# Mutations in a nanobody designed against a Pseudomonas DUF2195 family protein

Target, a DUF2195 family protein from Pseudomonas: MLRTRLLVCLCLLSPLACSAEDIRLDNELADCAAVRLAPLAVQGNLATVEGDVELSKPIGDCACFSALARYTSSVEVEGVEQVLQQGLVNLKTGGKKTLVLASDPALIQGETTILTLSCAPPL

Starting nanobody, numbered sequentially along the chain: DVQLVESGGGVVQPGGSLRLSCVASGYSVSNLEMGWYRQAPGKEREKVAHIYIGGATRYADSAKGRFTISRDESKNTVYLQMNSLRPEDTAAYYCRAENPVRRRRYWGQGTLVTVSS

Co-folded model of the target and the binder:
């Protein structure tokens, strides 16, 4: 099932280069928190992304249990979504947040990484 | 692997009710995070309801007070009870399971809900 964000990668010259650089954001908290992602970065052994979060209202107003959100980094392999990393991010305030997408950049080479932002489970 | 089969969709008039079922196999629903999502034509998929492993539930604003997610461990099934249905609830509804031990997410095939007079 292709998503509309697949077209963010302009595949003009080579079909093999289409998906290498993009992170597809699945923001389940968009009514409360807008997120703009910087390009993928490599820091030591980690693949990371910086998200700039702008809160329009607290995420509790999107039915979260607290100001904690959960992010999930995943890739689709053979029709199954495989989770590479999960973590918590404190959204009591907005601003820049660094998220770890993978413990090895090779795990996301040649794949579109799906970054899901959702409410953290209750404490 | 986990397999999910949705059922219970159909055509209903505004104000009506439907109960969707998502039968899981391959893993106990008590150890899965489960959710219902919907996608109307031309719109992005959205989460409608979620049930965490510990039983806490969460709903989109559009569903609050009208929809209830629940599970029945004896049938390994998660339900979405939909009441007071509106034309804007018309969509394909999908069940999703997330297995934190195996680090996998699984989707069902979807079931169509049409609300029209």
């Amino acid at each position: 099932m292709l998503r509309t964000r697949l077209l963010v990668c302009l595949c003009l010259l080579s079909p093999l280069a289409c998906s290498a650089e993009d992170i597809r954001l699945d923001n389940e908290l968009a009514d409360c928190a807008a997120v703009r992602l910087a390009p993928l970065a490599v820091q030591g052994n980690l693949a990371t992304v910086e998200g700039d979060v702008e809160l329009s209202k607290p995420i509790g107003d999107c039915a979260c249990f607290s100001a904690l959100a959960r992010y999930t980094s995943s890739v689709e392999v053979e029709g199954v979504e495989q989770v590479l990393q999960q973590g918590l991010v404190n959204l009591k305030t907005g601003g820049k947040k660094t998220l770890v997408l993978a413990s090895d950049p090779a795990l996301i080479q040649g794949e579109t990484t799906i970054l899901t932002l959702s409410c953290a489970p209750p404490l | 692997d986990v397999q999910l089969v949705e059922s219970g969709g159909g055509v209903v008039q505004p104000g009506g009710s439907l109960r969707l079922s998502c039968v899981a196999s391959g893993y106990s629903v008590s150890n899965l995070e489960m959710g219902w999502y919907r996608q109307a034509p031309g719109k992005e998929r959205e989460k409608v309801a979620h049930i965490y492993i510990g039983g806490a539930t969460r709903y989109a604003d559009s569903a609050k007070g009208r929809f209830t997610i629940s599970r029945d461990e004896s049938k390994n099934t998660v339900y979405l009870q939909m009441n007071s249905l509106r034309p804007e609830d018309t969509a394909a509804y999908y069940c999703r399971a997330e297995n934190p031990v195996r680090r996998r997410r699984y989707w069902g095939q979807g079931t169509l809900v049409t609300v029209s007079s």

All structures and binding outcomes below come from computation, and none has been measured.

## The surface around target R70

The mutant E33→Y, in CDR1, is predicted to bind much more weakly than the starting design. The binder's E33 forms a salt bridge with target R70, and with tyrosine in its place the complex has no reliable modelled arrangement. Losing the negative charge opposite that arginine is a likely cause, though the added bulk may also matter. The starting sequence remains the working design.

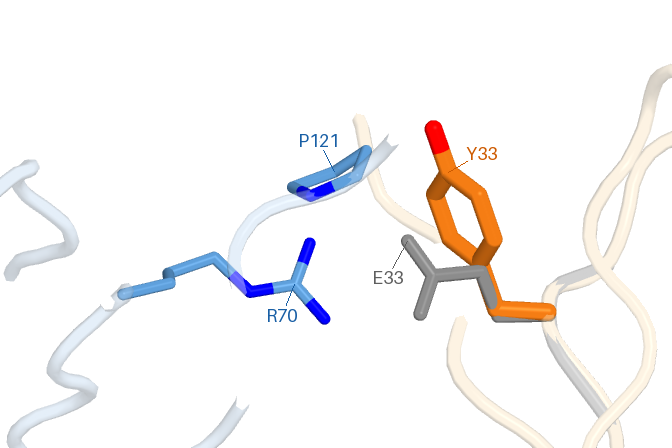
E33→Y overlaid on the starting pose near target R70 and P121, with the old side chain gray, the new one orange and target residues blue. Here and below, any dashes link polar atoms that lie close in one sampled model; the description keeps to bonds found in a majority of the models.

With P100→W in CDR3, the nanobody is predicted to bind more tightly. The proline makes no lasting contact, whereas the tryptophan lies against target R70, T72 and Q86. A broad aromatic ring suits the flat ends of arginine and glutamine side chains, and the newly covered surface probably accounts for the gain. Nearby, binder E98 loses its hydrogen bond to target Q86, and binder R105 now hydrogen-bonds to target T72. W100 enters the working design.

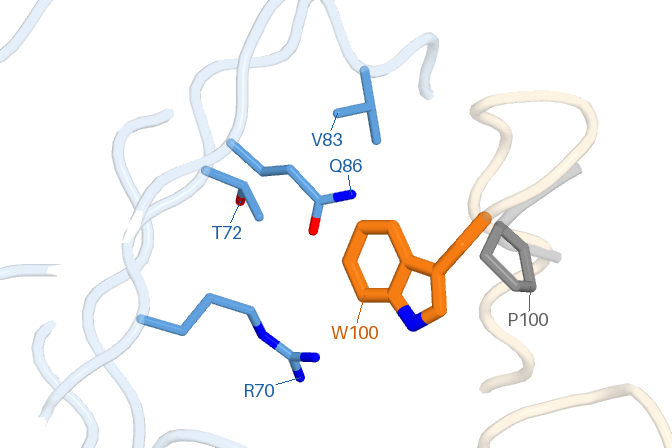
P100→W with target R70, T72, V83 and Q86.

## The end of CDR3 and the CDR2 patch

Y106→L, at the end of CDR3, is predicted to leave binding about the same. Both side chains rest against target V80, suggesting that an aliphatic group serves this small hydrophobic contact as well as a ring does. The working design keeps Y106.

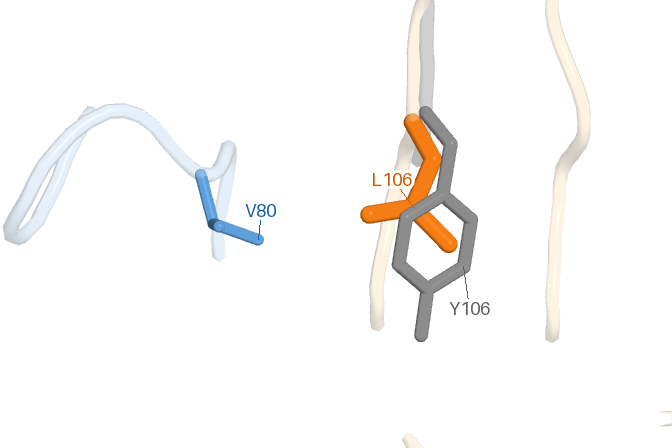
Y106→L beside target V80.

The CDR2 mutant R58→K is also predicted to bind about as tightly as the working design. Lysine reproduces the arginine's hydrogen bond to the backbone of target C62 and its contacts with target A63 and C119. In this arrangement, either long, positively charged side chain appears adequate. R58 stays.

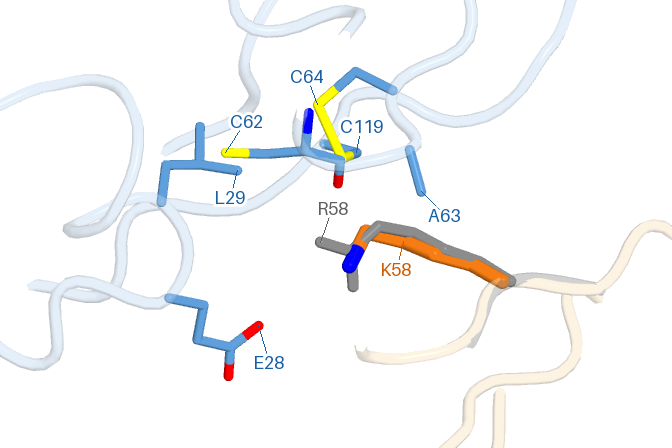
R58→K with target E28, L29, C62, A63, C64 and C119.

Y52→W, in the same loop, is predicted to bind more tightly. The tyrosine sits against target F65, P121 and P122 and hydrogen-bonds to the backbone of target C119. Tryptophan gives up that bond but keeps the nonpolar contacts. Phenylalanine and proline are good partners for an aromatic face, so the larger ring plausibly covers this patch well enough to outweigh the loss. The working design now carries W52 and W100.

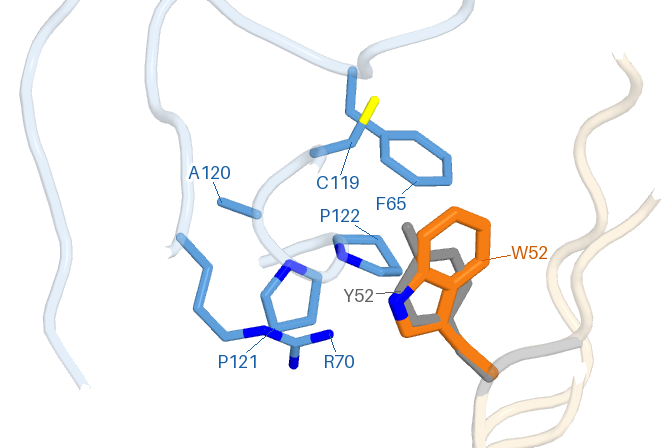
Y52→W with target F65, R70, C119, A120, P121 and P122.

Made again on this background, R58→K is predicted to bind more weakly. With W52 present, the binder's arginine hydrogen-bonds to the backbone of target A63 and touches target A63 and F65. Lysine lies against A63 and C119 without the hydrogen bond or the F65 contact. Binder A56 also loses touch with F65, and binder Y37 loses its packing against target E28. The earlier lysine mutant preserved the arginine's interactions and this one does not, which may explain the different outcomes. R58 is retained.

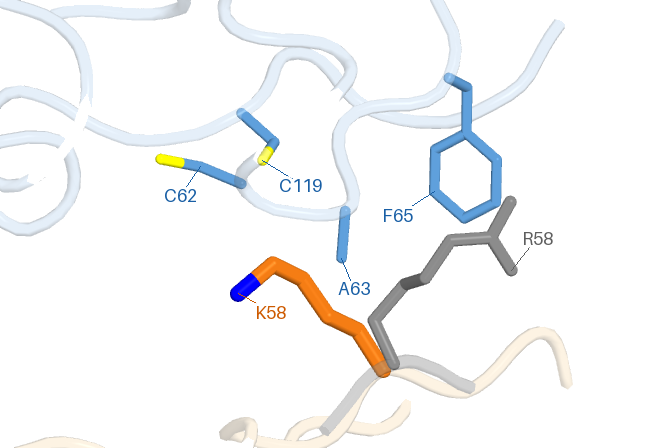
R58→K in the W52 background, with target C62, A63, F65 and C119.

## CDR3 along the target strand from V80 to V83

R105→G is predicted to bind far more weakly. The binder's R105 forms a salt bridge with target E81, lies against it, and hydrogen-bonds to target T72 and T116. Glycine preserves only the main-chain hydrogen bond with E81. Binder R96 switches its salt bridge from target E28 to E81, while binder Y37 loses packing against E28 and binder W107 loses a hydrogen bond to E81. Removing this side chain thus appears to disturb the surrounding polar network too. The mutation is not kept.

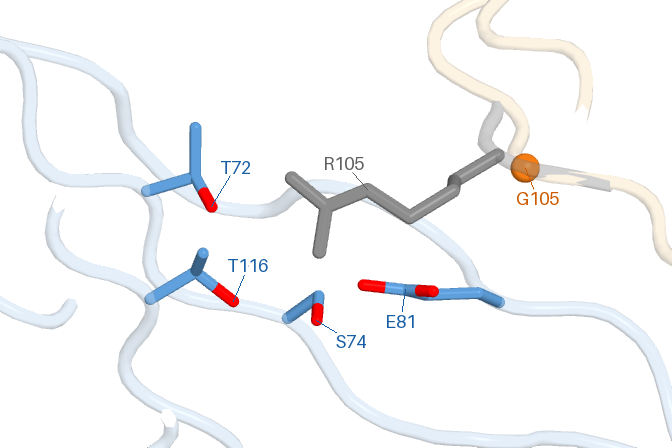
R105→G with target T72, S74, E81 and T116.

The mutant R103→L is predicted to bind more tightly. Both residues pair their main chain with that of target V83, and leucine lacks the arginine's additional hydrogen bonds to the backbone of target V83 and L84. No new contact explains the gain. One possibility is that those bonds do not repay the cost of immobilizing and partly desolvating a charged side chain. L103 joins W52 and W100 in the working design.

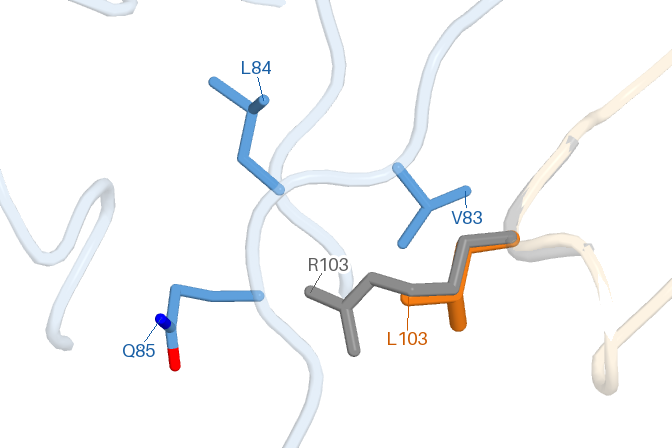
R103→L with target V83, L84 and Q85.

At the next position, R104→H is predicted to bind more weakly. Histidine touches target V80 and Q82 just as arginine does, so the contacts offer no clear reason. The shorter, mostly neutral side chain may cover them less well. The working design keeps R104.

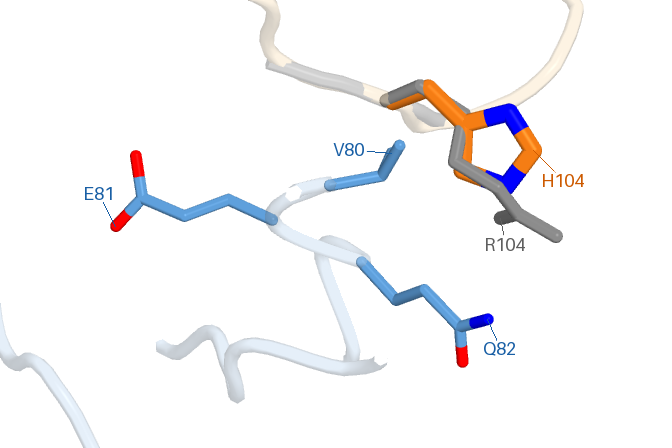
R104→H with target V80, E81 and Q82.

Repeated with L103 in place, R105→G is again predicted to bind far more weakly. The side-chain interactions with target T72, E81 and T116 disappear, and binder R96 once more leaves target E28 for E81. Binder R58 gains contacts with target C62 and C119, but these evidently do not compensate. R105 stays.

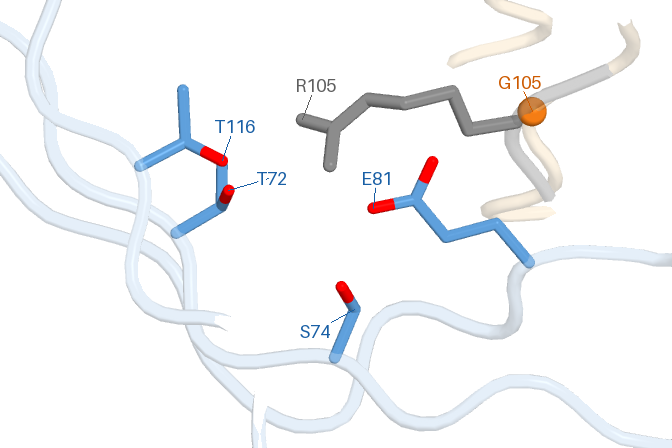
R105→G in the L103 background, with target T72, S74, E81 and T116.

R105→Y is likewise predicted to bind much more weakly. Tyrosine keeps the main-chain bond and lies against target E81 and V83, but it supplies neither the salt bridge nor the hydrogen bonds to the two threonines. Farther away, binder R58 shifts from target F65 toward C62 and C119, and binder D61 comes close to the similarly charged target D31. Bulk alone does not seem to replace the arginine, and the mutant is set aside.

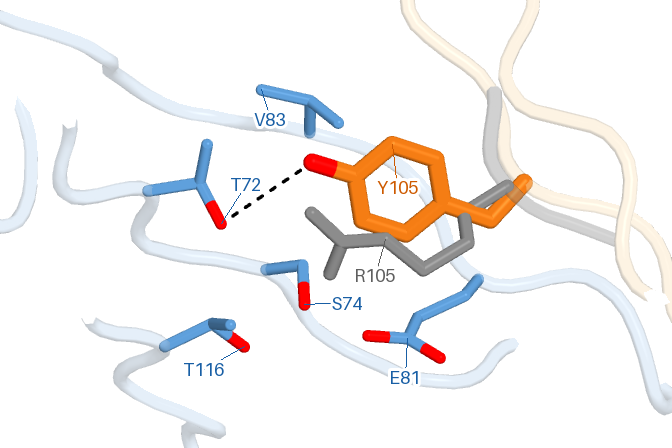
R105→Y with target T72, S74, E81, V83 and T116.

With R105→L, the nanobody is predicted to bind more weakly, though the loss is smaller than with glycine or tyrosine. Leucine also contacts target E81 and V83, and binder R96 again turns from target E28 to E81. Leucine may fill the space more comfortably than the other replacements. All of them lack arginine's charge and side-chain hydrogen bonds, which is the likeliest reason for their shared decline. The working design is unchanged.

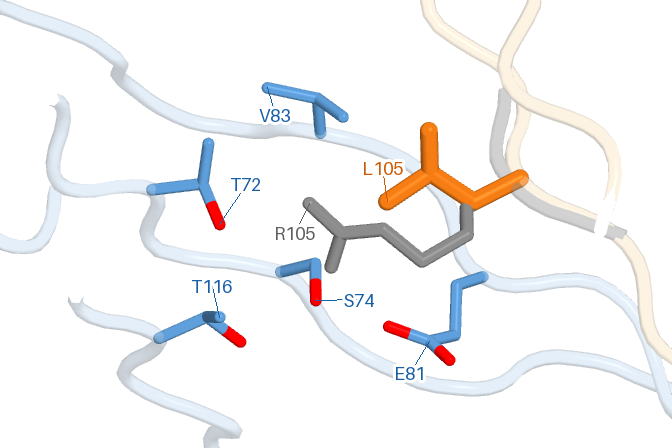
R105→L with target T72, S74, E81, V83 and T116.

The mutant L103→F is predicted to bind about as tightly as the working design. Phenylalanine keeps the main-chain bond with target V83 and adds side-chain contact with it, while binder R105 loses its hydrogen bond to target T116. These changes may offset each other. L103 is retained.

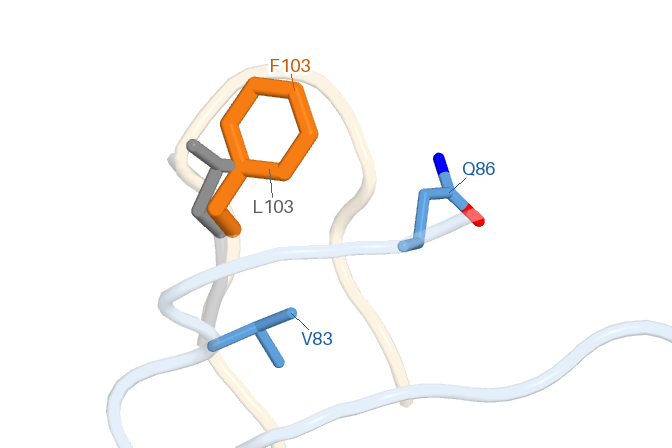
L103→F with target V83 and Q86.

L103→I is predicted to bind far more weakly. Isoleucine also keeps the main-chain bond and touches target V83, so its contacts do not account for the drop. Unlike leucine, phenylalanine and arginine, it branches at the β-carbon, which could strain this part of the loop. Hydrophobicity alone does not appear sufficient here, and leucine stays.

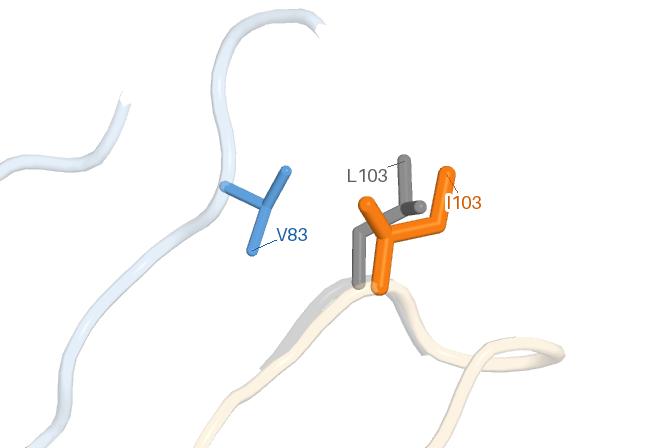
L103→I beside target V83.

## The CDR2 periphery

A56→Y is predicted to make little difference to binding. The alanine touches target F65, and tyrosine extends the contact to target P122, while binder R105 loses its hydrogen bond to target T116. Extra aromatic surface at this edge of the patch seems to bring no net benefit. The working design keeps A56.

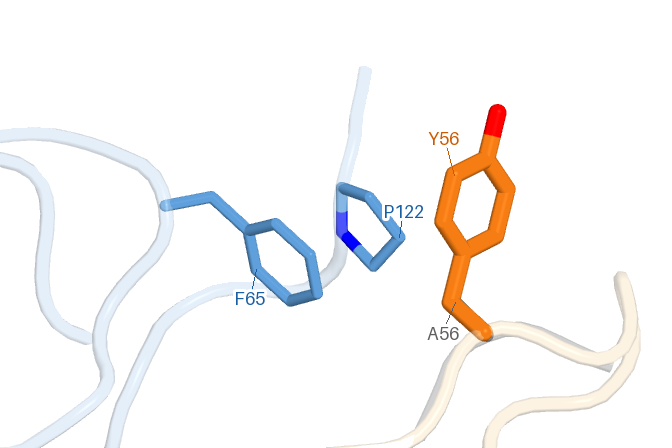
A56→Y with target F65 and P122.

Predicted binding is also essentially unchanged by Y59→W. Either ring only grazes target A63, so the larger one probably has little surface to cover. Y59 stays.

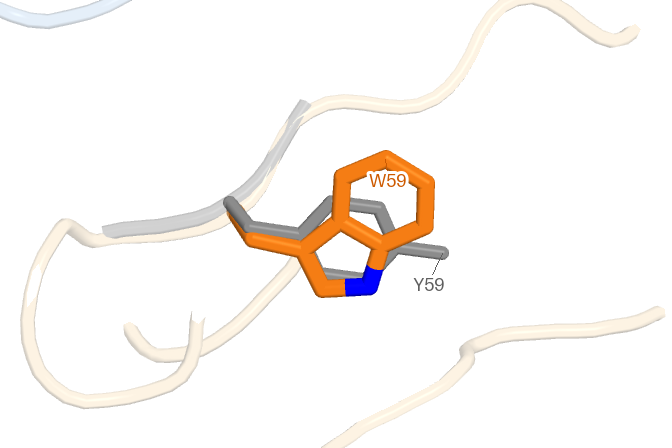
Y59→W, with no target residue near enough to be drawn.

## The base and middle of CDR3

The mutant R96→H is predicted to bind much more weakly. The binder's R96 forms a salt bridge with target E28, whereas histidine makes no persistent contact with the target. Binder L103 and R104 gain hydrogen bonds to target Q82, but binder W107 loses its bond to target E81 and binder A56 leaves target F65. Histidine probably lacks both the reach and the charge to engage E28. R96 is retained.

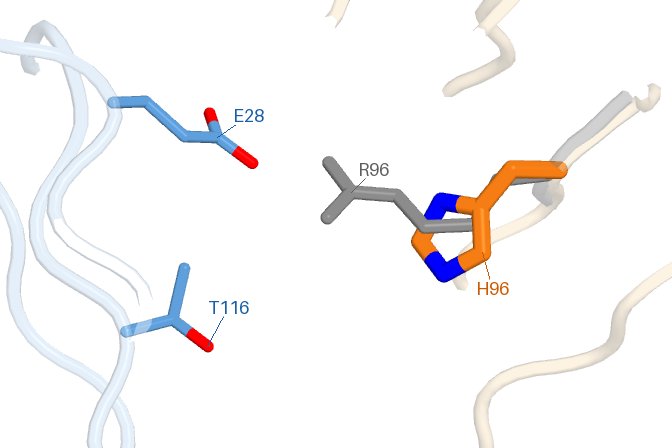
R96→H with target E28 and T116.

L103→G is predicted to bind more weakly. The main-chain bond with target V83 persists, as it does for every residue tried here, so it cannot explain the differences among them. Glycine may leave the loop more flexible and costlier to order against the target. The working design keeps L103.

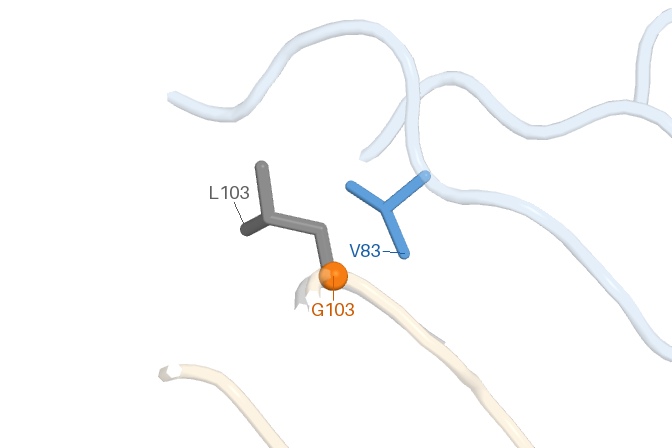
L103→G beside target V83.

## What the target favors in a binder

The best design combines Y52→W, P100→W and R103→L, and is predicted to bind far more tightly than the starting nanobody.

Final sequence: DVQLVESGGGVVQPGGSLRLSCVASGYSVSNLEMGWYRQAPGKEREKVAHIWIGGATRYADSAKGRFTISRDESKNTVYLQMNSLRPEDTAAYYCRAENWVRLRRYWGQGTLVTVSS

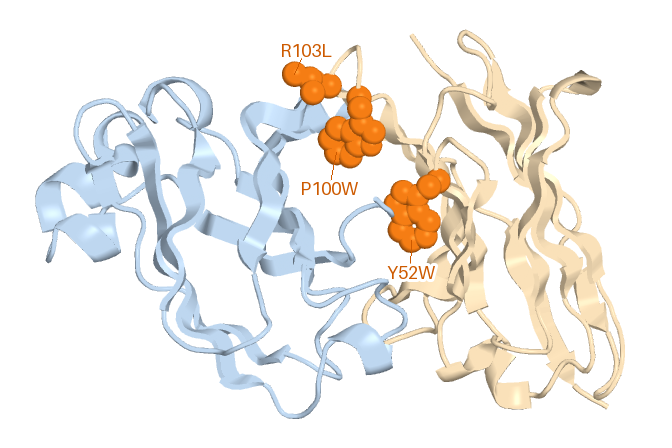
The final complex, with the target pale blue, the binder pale orange and the side chains that differ from the start shown as orange spheres.

The predictions favor a binder that matches the target's charged residues. Binder R105 engages target E81, T72 and T116, binder R96 pairs with target E28, and binder E33 pairs with target R70. Every replacement tried at these positions weakens predicted binding. In the confidently modelled final complex, binder K47, E98 and W107 also bond to target E28, R70 and E81, respectively, although none of the three is tested by mutation.

Large aromatic side chains are favored at two sites: binder W52 against target F65, P121 and P122, and binder W100 against target R70, T72, V83 and Q86. With W52 present, arginine is preferred to lysine at binder position 58, where it reaches target F65 and the A63 backbone. Larger rings at binder positions 56 and 59 add no predicted benefit.

Along the target strand from V80 to V83, the models favor main-chain pairing through binder positions 103 and 105. Position 103 does best with leucine or phenylalanine and less well with arginine, while position 106 accepts tyrosine or leucine. The predictions argue against glycine and especially isoleucine at 103, histidine at 104, and the loss of the charged side chains at 33, 96 and 105.